# Binder design review: a SUKH-4 family immunity protein

The target is a SUKH-4 family immunity protein from an unclassified Streptomyces, possibly a single domain of it.

Target sequence: MARTVPGQEVHVRREARQAQGPPEACRSWLRVGYFPTAIAALNPADGRIYEFSHDGDGNPVLIHRNVESLVRSLIVLKKFCEEREENEDLDPQELRRRIEAFDDLPFAVERSEWNRMYEEIVDGIF

Starting minibinder: HLLTAAEALAEIARLYGEIMGLIARTERAFAAADPGDETKRQFRVLFREHTVRFRRKFREQLRKAGGQEELLRDLVGALRRQVDRYEDMLAIAQ

Predicted complex (target, then binder):
């Protein structure tokens, strides 16, 4: 059985980012992973992780302080989803609290992939 | 305007059908993509995994709702969010 959690398949890649109309600095950013509808990229100038959403306006959204935060968050998400499969009463806000314990950026912008995934979990339809 | 149970069930059926159509179109778009495009291969994996979970959760939520008007309305809202999500996945696949 292939069970899916949001962000479980985020893979770290290294390649130059191009041709998106963002500030020039974004052109050289390293793609480090994928969310269901967005790409995560590392800005080498500040070490932070930004999201480029397919439904966005092309502007990066700051979503993690660094790569460690991204990796830790994905591990938290995986564990949370596994726990919820065995205990449907597990409060979805626990996912948010666990991640916010080490990085308050993932949920700071309403339209971030983390907020989209959170709302789908709250809806019970994902 | 609050939907009655009958209206909510009709809307649920319409939205679910729309999502199934988006899923089929998205599969065709990924199938037409360059086999060497690793980025699209990764998105295709995420899309398929999302779809497996979505179909399972939809059945659970529909069963849980039964004929309960408030729960059927909640499911309509959740499905509208999923339409938006699947439109984004189709756009990525194309």

All structures and effects on binding described here come from computer prediction rather than measurement.

Design 1. The binder receives Arg53→Leu and Phe54→Asn in helix 2, and Met89→Gln in helix 3. The original residues lie against the target's Phe126, Ile125 and Thr37, respectively. Predicted affinity falls sharply, and the starting binder remains the template. No reliable complex emerges, and the loss cannot be assigned among the three replacements from this design alone.

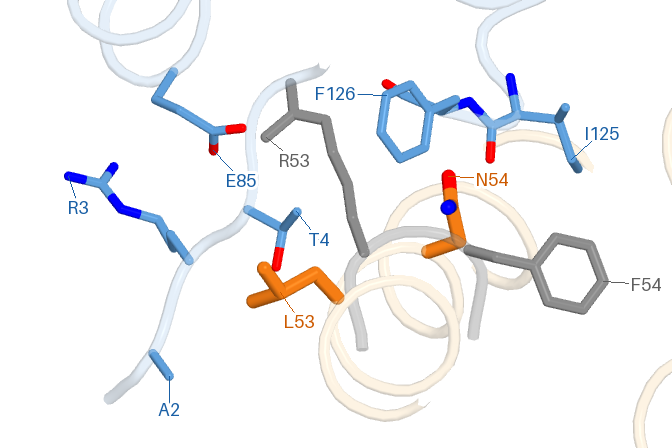
Arg53→Leu and Phe54→Asn overlaid on the template's pose near target Glu85, Ile125 and Phe126, with old side chains gray, new ones orange and target residues blue. In every panel, a dashed line is a polar contact in that particular model; the text goes by what most predictions agree on, which may be fewer bonds.

Design 2. Arg53→Leu is made alone, changing the binder side chain that rests on target Phe126. The result is a large predicted loss, again without a dependable binding arrangement. This replacement would therefore suffice to explain design 1. Leucine can pack against a ring, so arginine's reach or positive charge probably matters here.

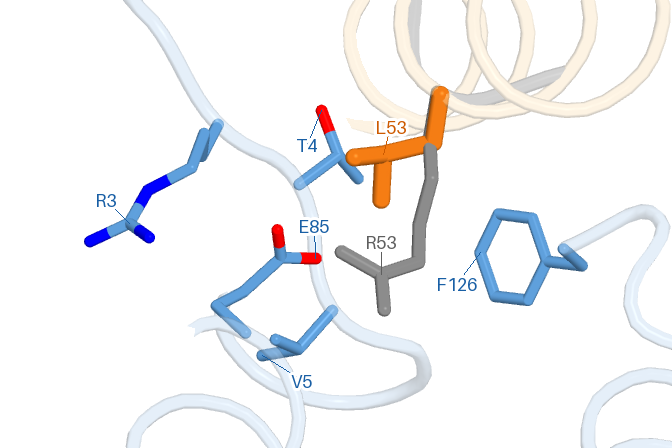
Arg53→Leu overlaid on the template's pose near target Thr4, Glu85 and Phe126.

Design 3. Phe43→Gln replaces a helix 2 ring that sits among the target's Tyr34, Pro36, Ala38 and Ile39. The change is expected to enhance affinity, and this design becomes the template. Gln43 hydrogen-bonds to the backbone of target Phe35 and Ala38. Satisfying those polar groups apparently outweighs the lost packing, which includes binder His50 against target Phe126 and binder Phe54 against target Ile125.

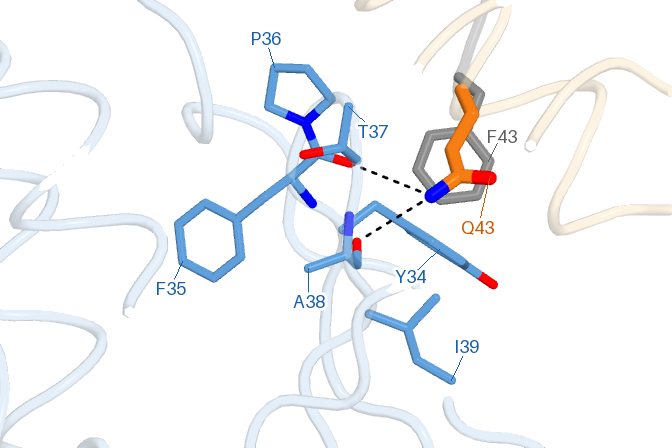
Phe43→Gln beside the target segment from Tyr34 to Ile39.

Design 4. Arg53→Ala shortens a binder side chain that, in the current template, touches target Phe126 and hydrogen-bonds to the backbone of target Thr4. Computed binding goes down steeply, and the replacement is dropped. The binder has no convincing placement. Since neither leucine nor alanine substitutes, the position seems to need something arginine supplies, perhaps a cation against the aromatic ring.

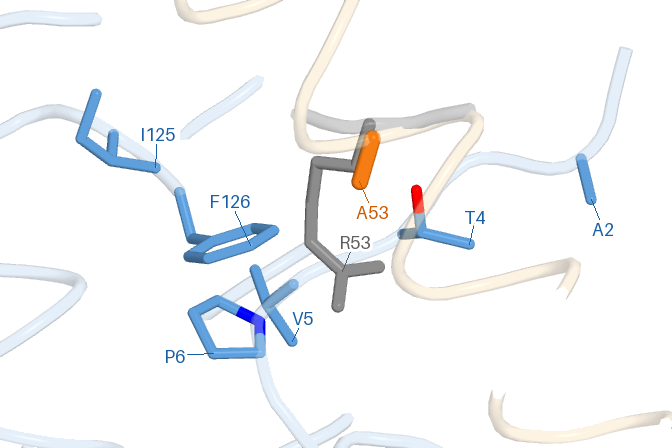
Arg53→Ala near target Thr4, Ile125 and Phe126.

Design 5. Lys57→Arg and Gln61→Asn in helix 2 accompany Ile92→His in helix 3. Binder Lys57 forms a salt bridge with target Glu85 and lies on Ile125 and Phe126, while Gln61 meets target Gly124 and Ile92 meets target Thr37 and His54. This design is predicted to bind much worse and is set aside. Its docking is uncertain. The helix 2 replacements preserve chemistry but alter shape, and histidine adds polarity at a packing site, so any of the three could be responsible.

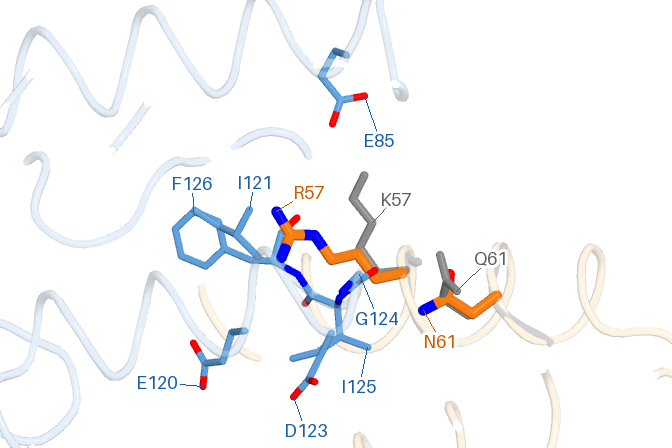
Lys57→Arg and Gln61→Asn overlaid on the template's pose near target Glu85, Gly124, Ile125 and Phe126.

Design 6. Glu49→Ala in helix 2 is paired with Asp74→Asn in helix 3. Binder Glu49 only grazes target Val5 and Gln8, and Asp74 has no consistent partner. Predicted affinity rises, and both replacements enter the template. Ala49 settles against target Gln8 while Asn74 stays free. Binder Leu46 and Ala78 also pick up contacts with target Glu9 and Ile125, respectively. Removing two negative charges may suit this acidic binding site, though neither replacement is tested alone.

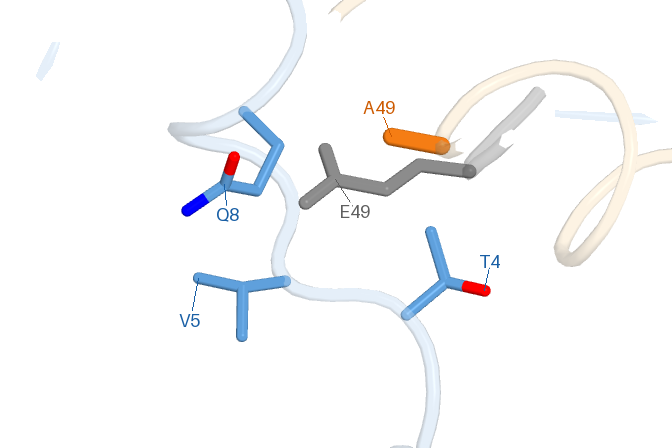
Glu49→Ala near target Thr4, Val5 and Gln8.

Design 7. Helix 2 takes Gln42→His and the reversion Gln43→Phe, along with Glu70→Gln in helix 3. Binder Gln42 leans on target Tyr34, Gln43 bonds to the backbone of target Phe35 and Ala38, and Glu70 makes no lasting contact. The combination gives a predicted gain and is carried forward. His42 keeps the Tyr34 contact and adds a hydrogen bond to target His11. Phe43 covers target Tyr34 and Pro36 through Ile39, and Gln70 remains unengaged. The added packing, the new bond and the removal of another acid could each contribute, so this does not establish that phenylalanine beats glutamine.

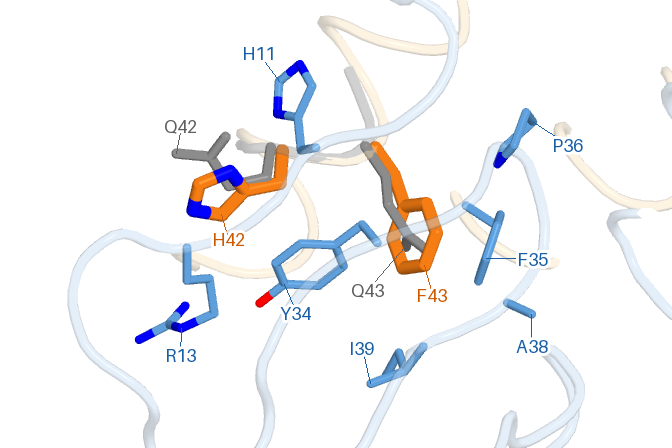
Gln43→Phe and Gln42→His near target His11, Tyr34, Pro36 and Ile39.

Design 8. Asp88→Glu and Ile92→Gln alter the end of helix 3. Both original residues touch target Thr37 and His54, and Asp88 also hydrogen-bonds to His54 and forms a salt bridge with target Arg116. A large predicted loss follows, leaving the template unchanged. Glu88 keeps the salt bridge but presses against target Asp55, a like charge. Gln92 bonds to the Thr37 backbone, and neither new residue holds His54. Repulsion and the lost His54 contacts are both plausible causes.

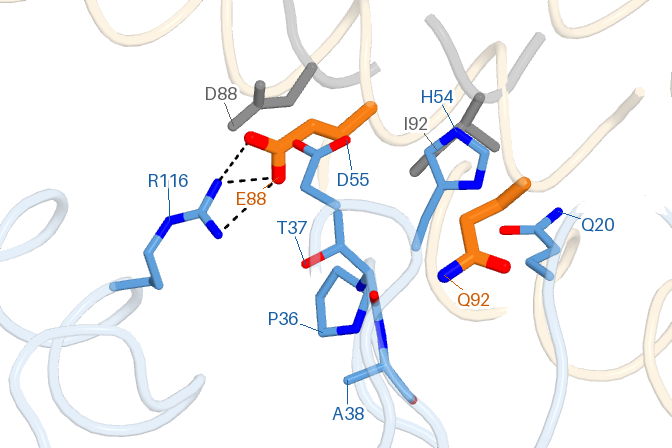
Asp88→Glu and Ile92→Gln near target Thr37, His54, Asp55 and Arg116.

Design 9. His42→Arg, Phe43→Lys and His50→Phe all fall in helix 2. Binder His42 engages target His11 and Tyr34, Phe43 covers the patch around target Pro36, and His50 hydrogen-bonds to target Glu9. These replacements are expected to reduce affinity greatly and are not kept. No trustworthy complex is obtained. Burying lysine's charge on a largely nonpolar patch is one possible cause, but the other two changes may also cost hydrogen bonds.

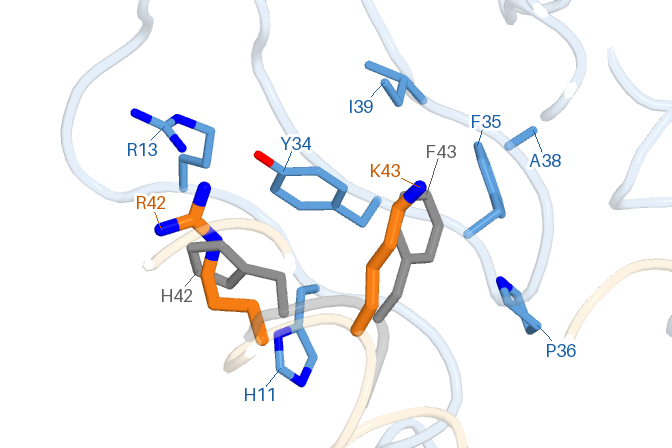
Phe43→Lys and His42→Arg overlaid on the template's pose near target His11, Tyr34 and Pro36.

Design 10. Arg55→Leu changes a helix 2 residue with no regular target contact. Computed binding goes up, making this the new template. Leu55 does not engage the target either, and binder Val45 and Leu46 give up packing in the target's Val10–His11 region. The contacts do not explain the gain, though an effect on the binder's own fold is possible.

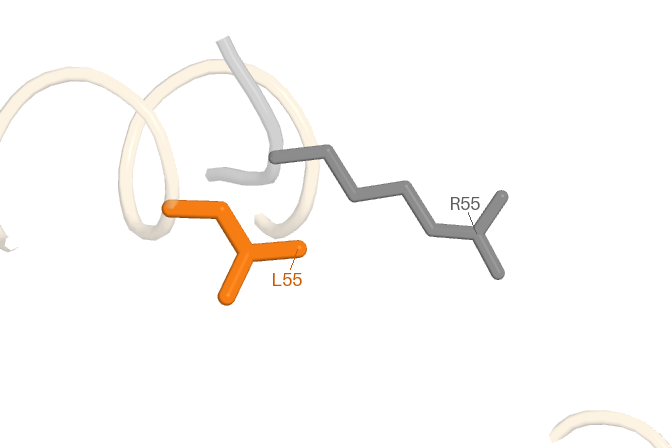
Arg55→Leu, with no target residue near enough to show.

Design 11. Ala91→Arg enlarges a helix 3 residue that touches target His54. Predicted affinity is essentially unchanged, and the template keeps alanine. Arg91 only brushes target His54 and Asp55, forming no salt bridge. This edge position apparently has room for a long side chain but little use for it.

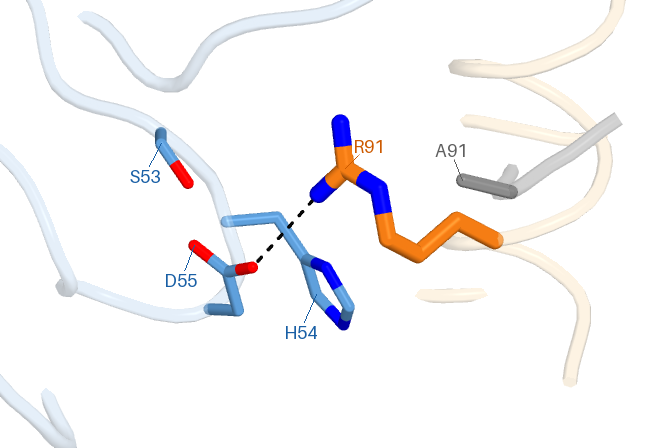
Ala91→Arg near target Ser53, His54 and Asp55.

Design 12. Arg85→Met replaces a helix 3 residue that forms salt bridges with target Glu113 and Glu120, hydrogen-bonds to Thr37, and lies against Pro36 and the like-charged Arg116. Predicted affinity falls a long way, so arginine stays. The variant cannot be placed with confidence. Methionine retains much of the length but cannot pair with the glutamates, suggesting that those pairings outweigh any repulsion from Arg116.

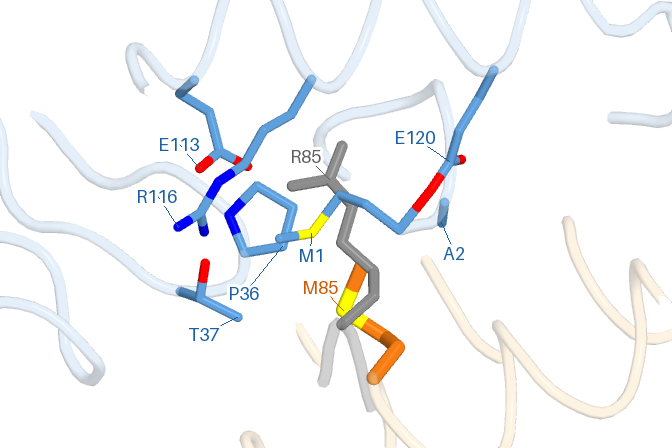
Arg85→Met near target Thr37, Glu113, Arg116 and Glu120.

Design 13. Phe43→Gln and Arg56→Leu in helix 2 are combined with Asp84→Asn in helix 3. Binder Phe43 covers the target's Pro36 patch, Arg56 pairs with target Glu85, and Asp84 lightly touches target Arg116. The design is predicted to bind worse and is not adopted. Gln43 makes the same backbone bonds as in design 3, Asn84 still skims Arg116, and Leu56 has no stable contact. The missing salt bridge is a reasonable suspect, although glutamine may also fit this template less well.

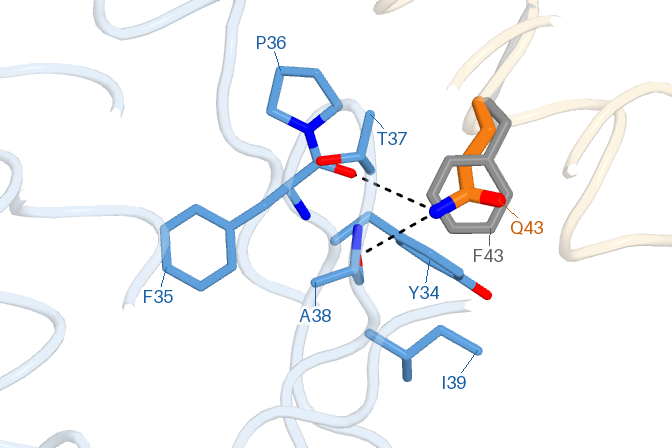
Phe43→Gln beside target Tyr34 to Ile39, with the template overlaid on the new pose.

Design 14. Arg85→Ala cuts back the binder side chain that links target Thr37, Glu113 and Glu120. The predicted loss is severe, and the template stands. No clear binding mode remains. That both a long and a short nonpolar residue fare so poorly points to arginine's charged, hydrogen-bonding tip as the requirement.

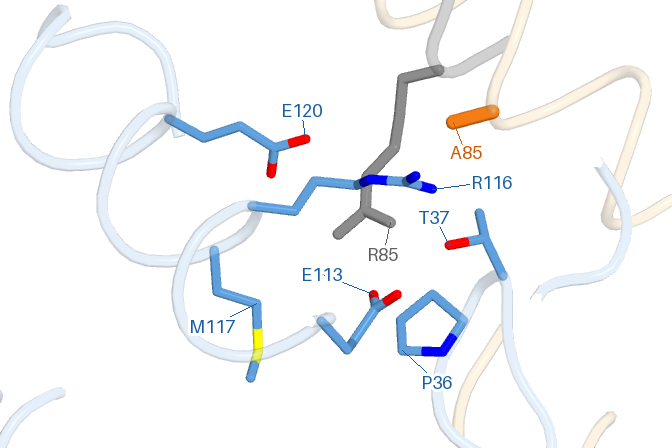
Arg85→Ala near target Pro36, Thr37, Glu113 and Glu120.

Design 15. Phe43→Asp puts an acid in place of the binder ring that covers target Tyr34 and Pro36 through Ile39. Computed binding goes down drastically, and phenylalanine is retained. The modelled complex is unreliable. Aspartate is probably costly to bury, and unlike neutral glutamine it cannot donate a hydrogen bond to a backbone carbonyl.

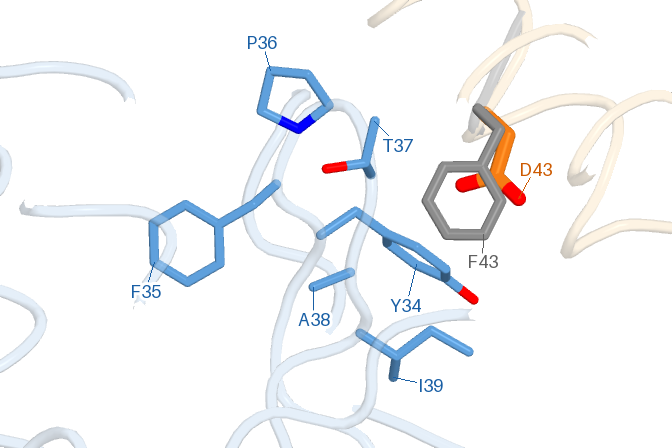
Phe43→Asp overlaid on the template's pose beside target Tyr34 to Ile39.

Design 16. Arg81→Gln neutralizes a helix 3 residue that forms salt bridges with target Glu119 and Asp123. The variant is predicted to bind far worse and is discarded. It finds no well-defined position on the target. A shorter, uncharged side chain probably cannot hold this pair of acids.

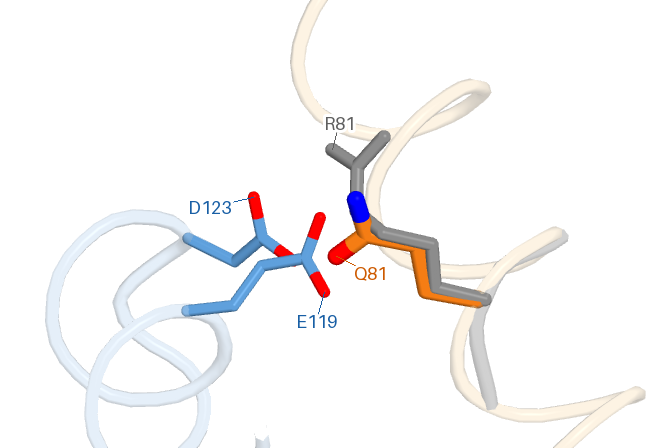
Arg81→Gln overlaid on the template's pose near target Glu119 and Asp123.

Design 17. Lys64→Ile replaces a helix 2 residue paired with target Glu88. This is expected to reduce affinity, so lysine remains. Ile64 makes no persistent contact, and although binder Val45 and Leu46 regain packing in the target's Val10–His11 region, that apparently does not offset the lost salt bridge.

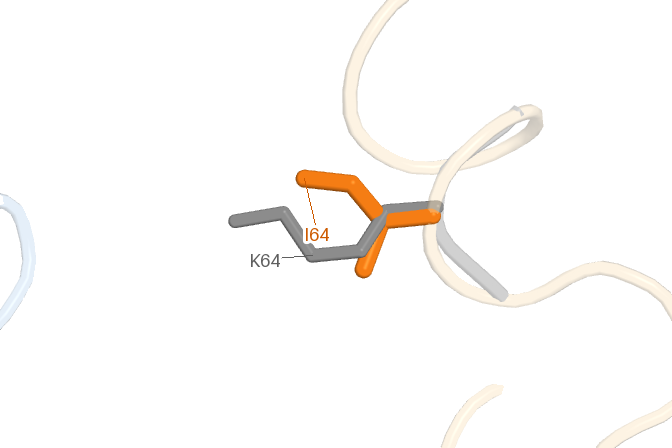
Lys64→Ile with the template overlaid on the new pose and no target residue near enough to show.

The best binder overall is design 10, which carries Gln42→His, Glu49→Ala, Arg55→Leu, Glu70→Gln and Asp74→Asn. It shows a large predicted gain over the start, with a confidently modelled interface.

Final sequence: HLLTAAEALAEIARLYGEIMGLIARTERAFAAADPGDETKRHFRVLFRAHTVRFLRKFREQLRKAGGQEQLLRNLVGALRRQVDRYEDMLAIAQ

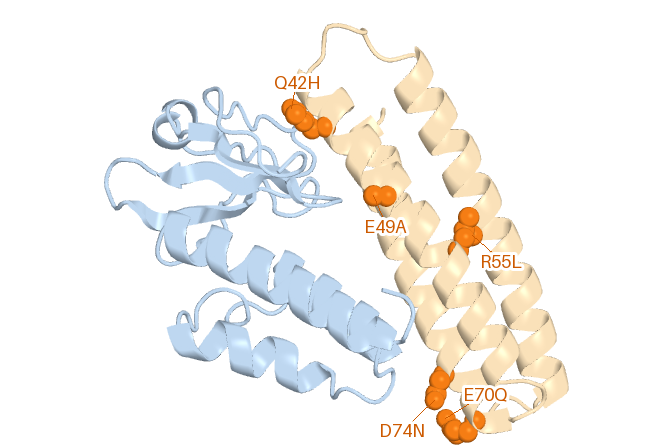
The final complex, with the target pale blue, the binder pale orange and side chains that differ from the start as orange spheres.

The predictions favor a binder that meets this target's acids with long, positive side chains. The strongest cases are binder Arg85, facing target Glu113 and Glu120, and Arg81, facing Glu119 and Asp123, along with Arg53 on the target's terminal Phe126. Binder Lys64 is favored opposite target Glu88. Arg56 and Lys57 pair with target Glu85, though neither is tested alone. Shedding binder acids that make little contact also accompanies predicted gains.

On the target's Tyr34–Ile39 segment, the predictions favor an uncharged residue at binder position 43, either phenylalanine for packing or glutamine for backbone bonds, flanked by His42 and Leu46. Binder Asp88 and Ile92 appear best left as they are beside target Thr37 and His54. The changes to avoid are neutralizing binder positions 53, 64, 81 or 85, burying a charge at 43 and, less certainly, extending an acid toward target Asp55.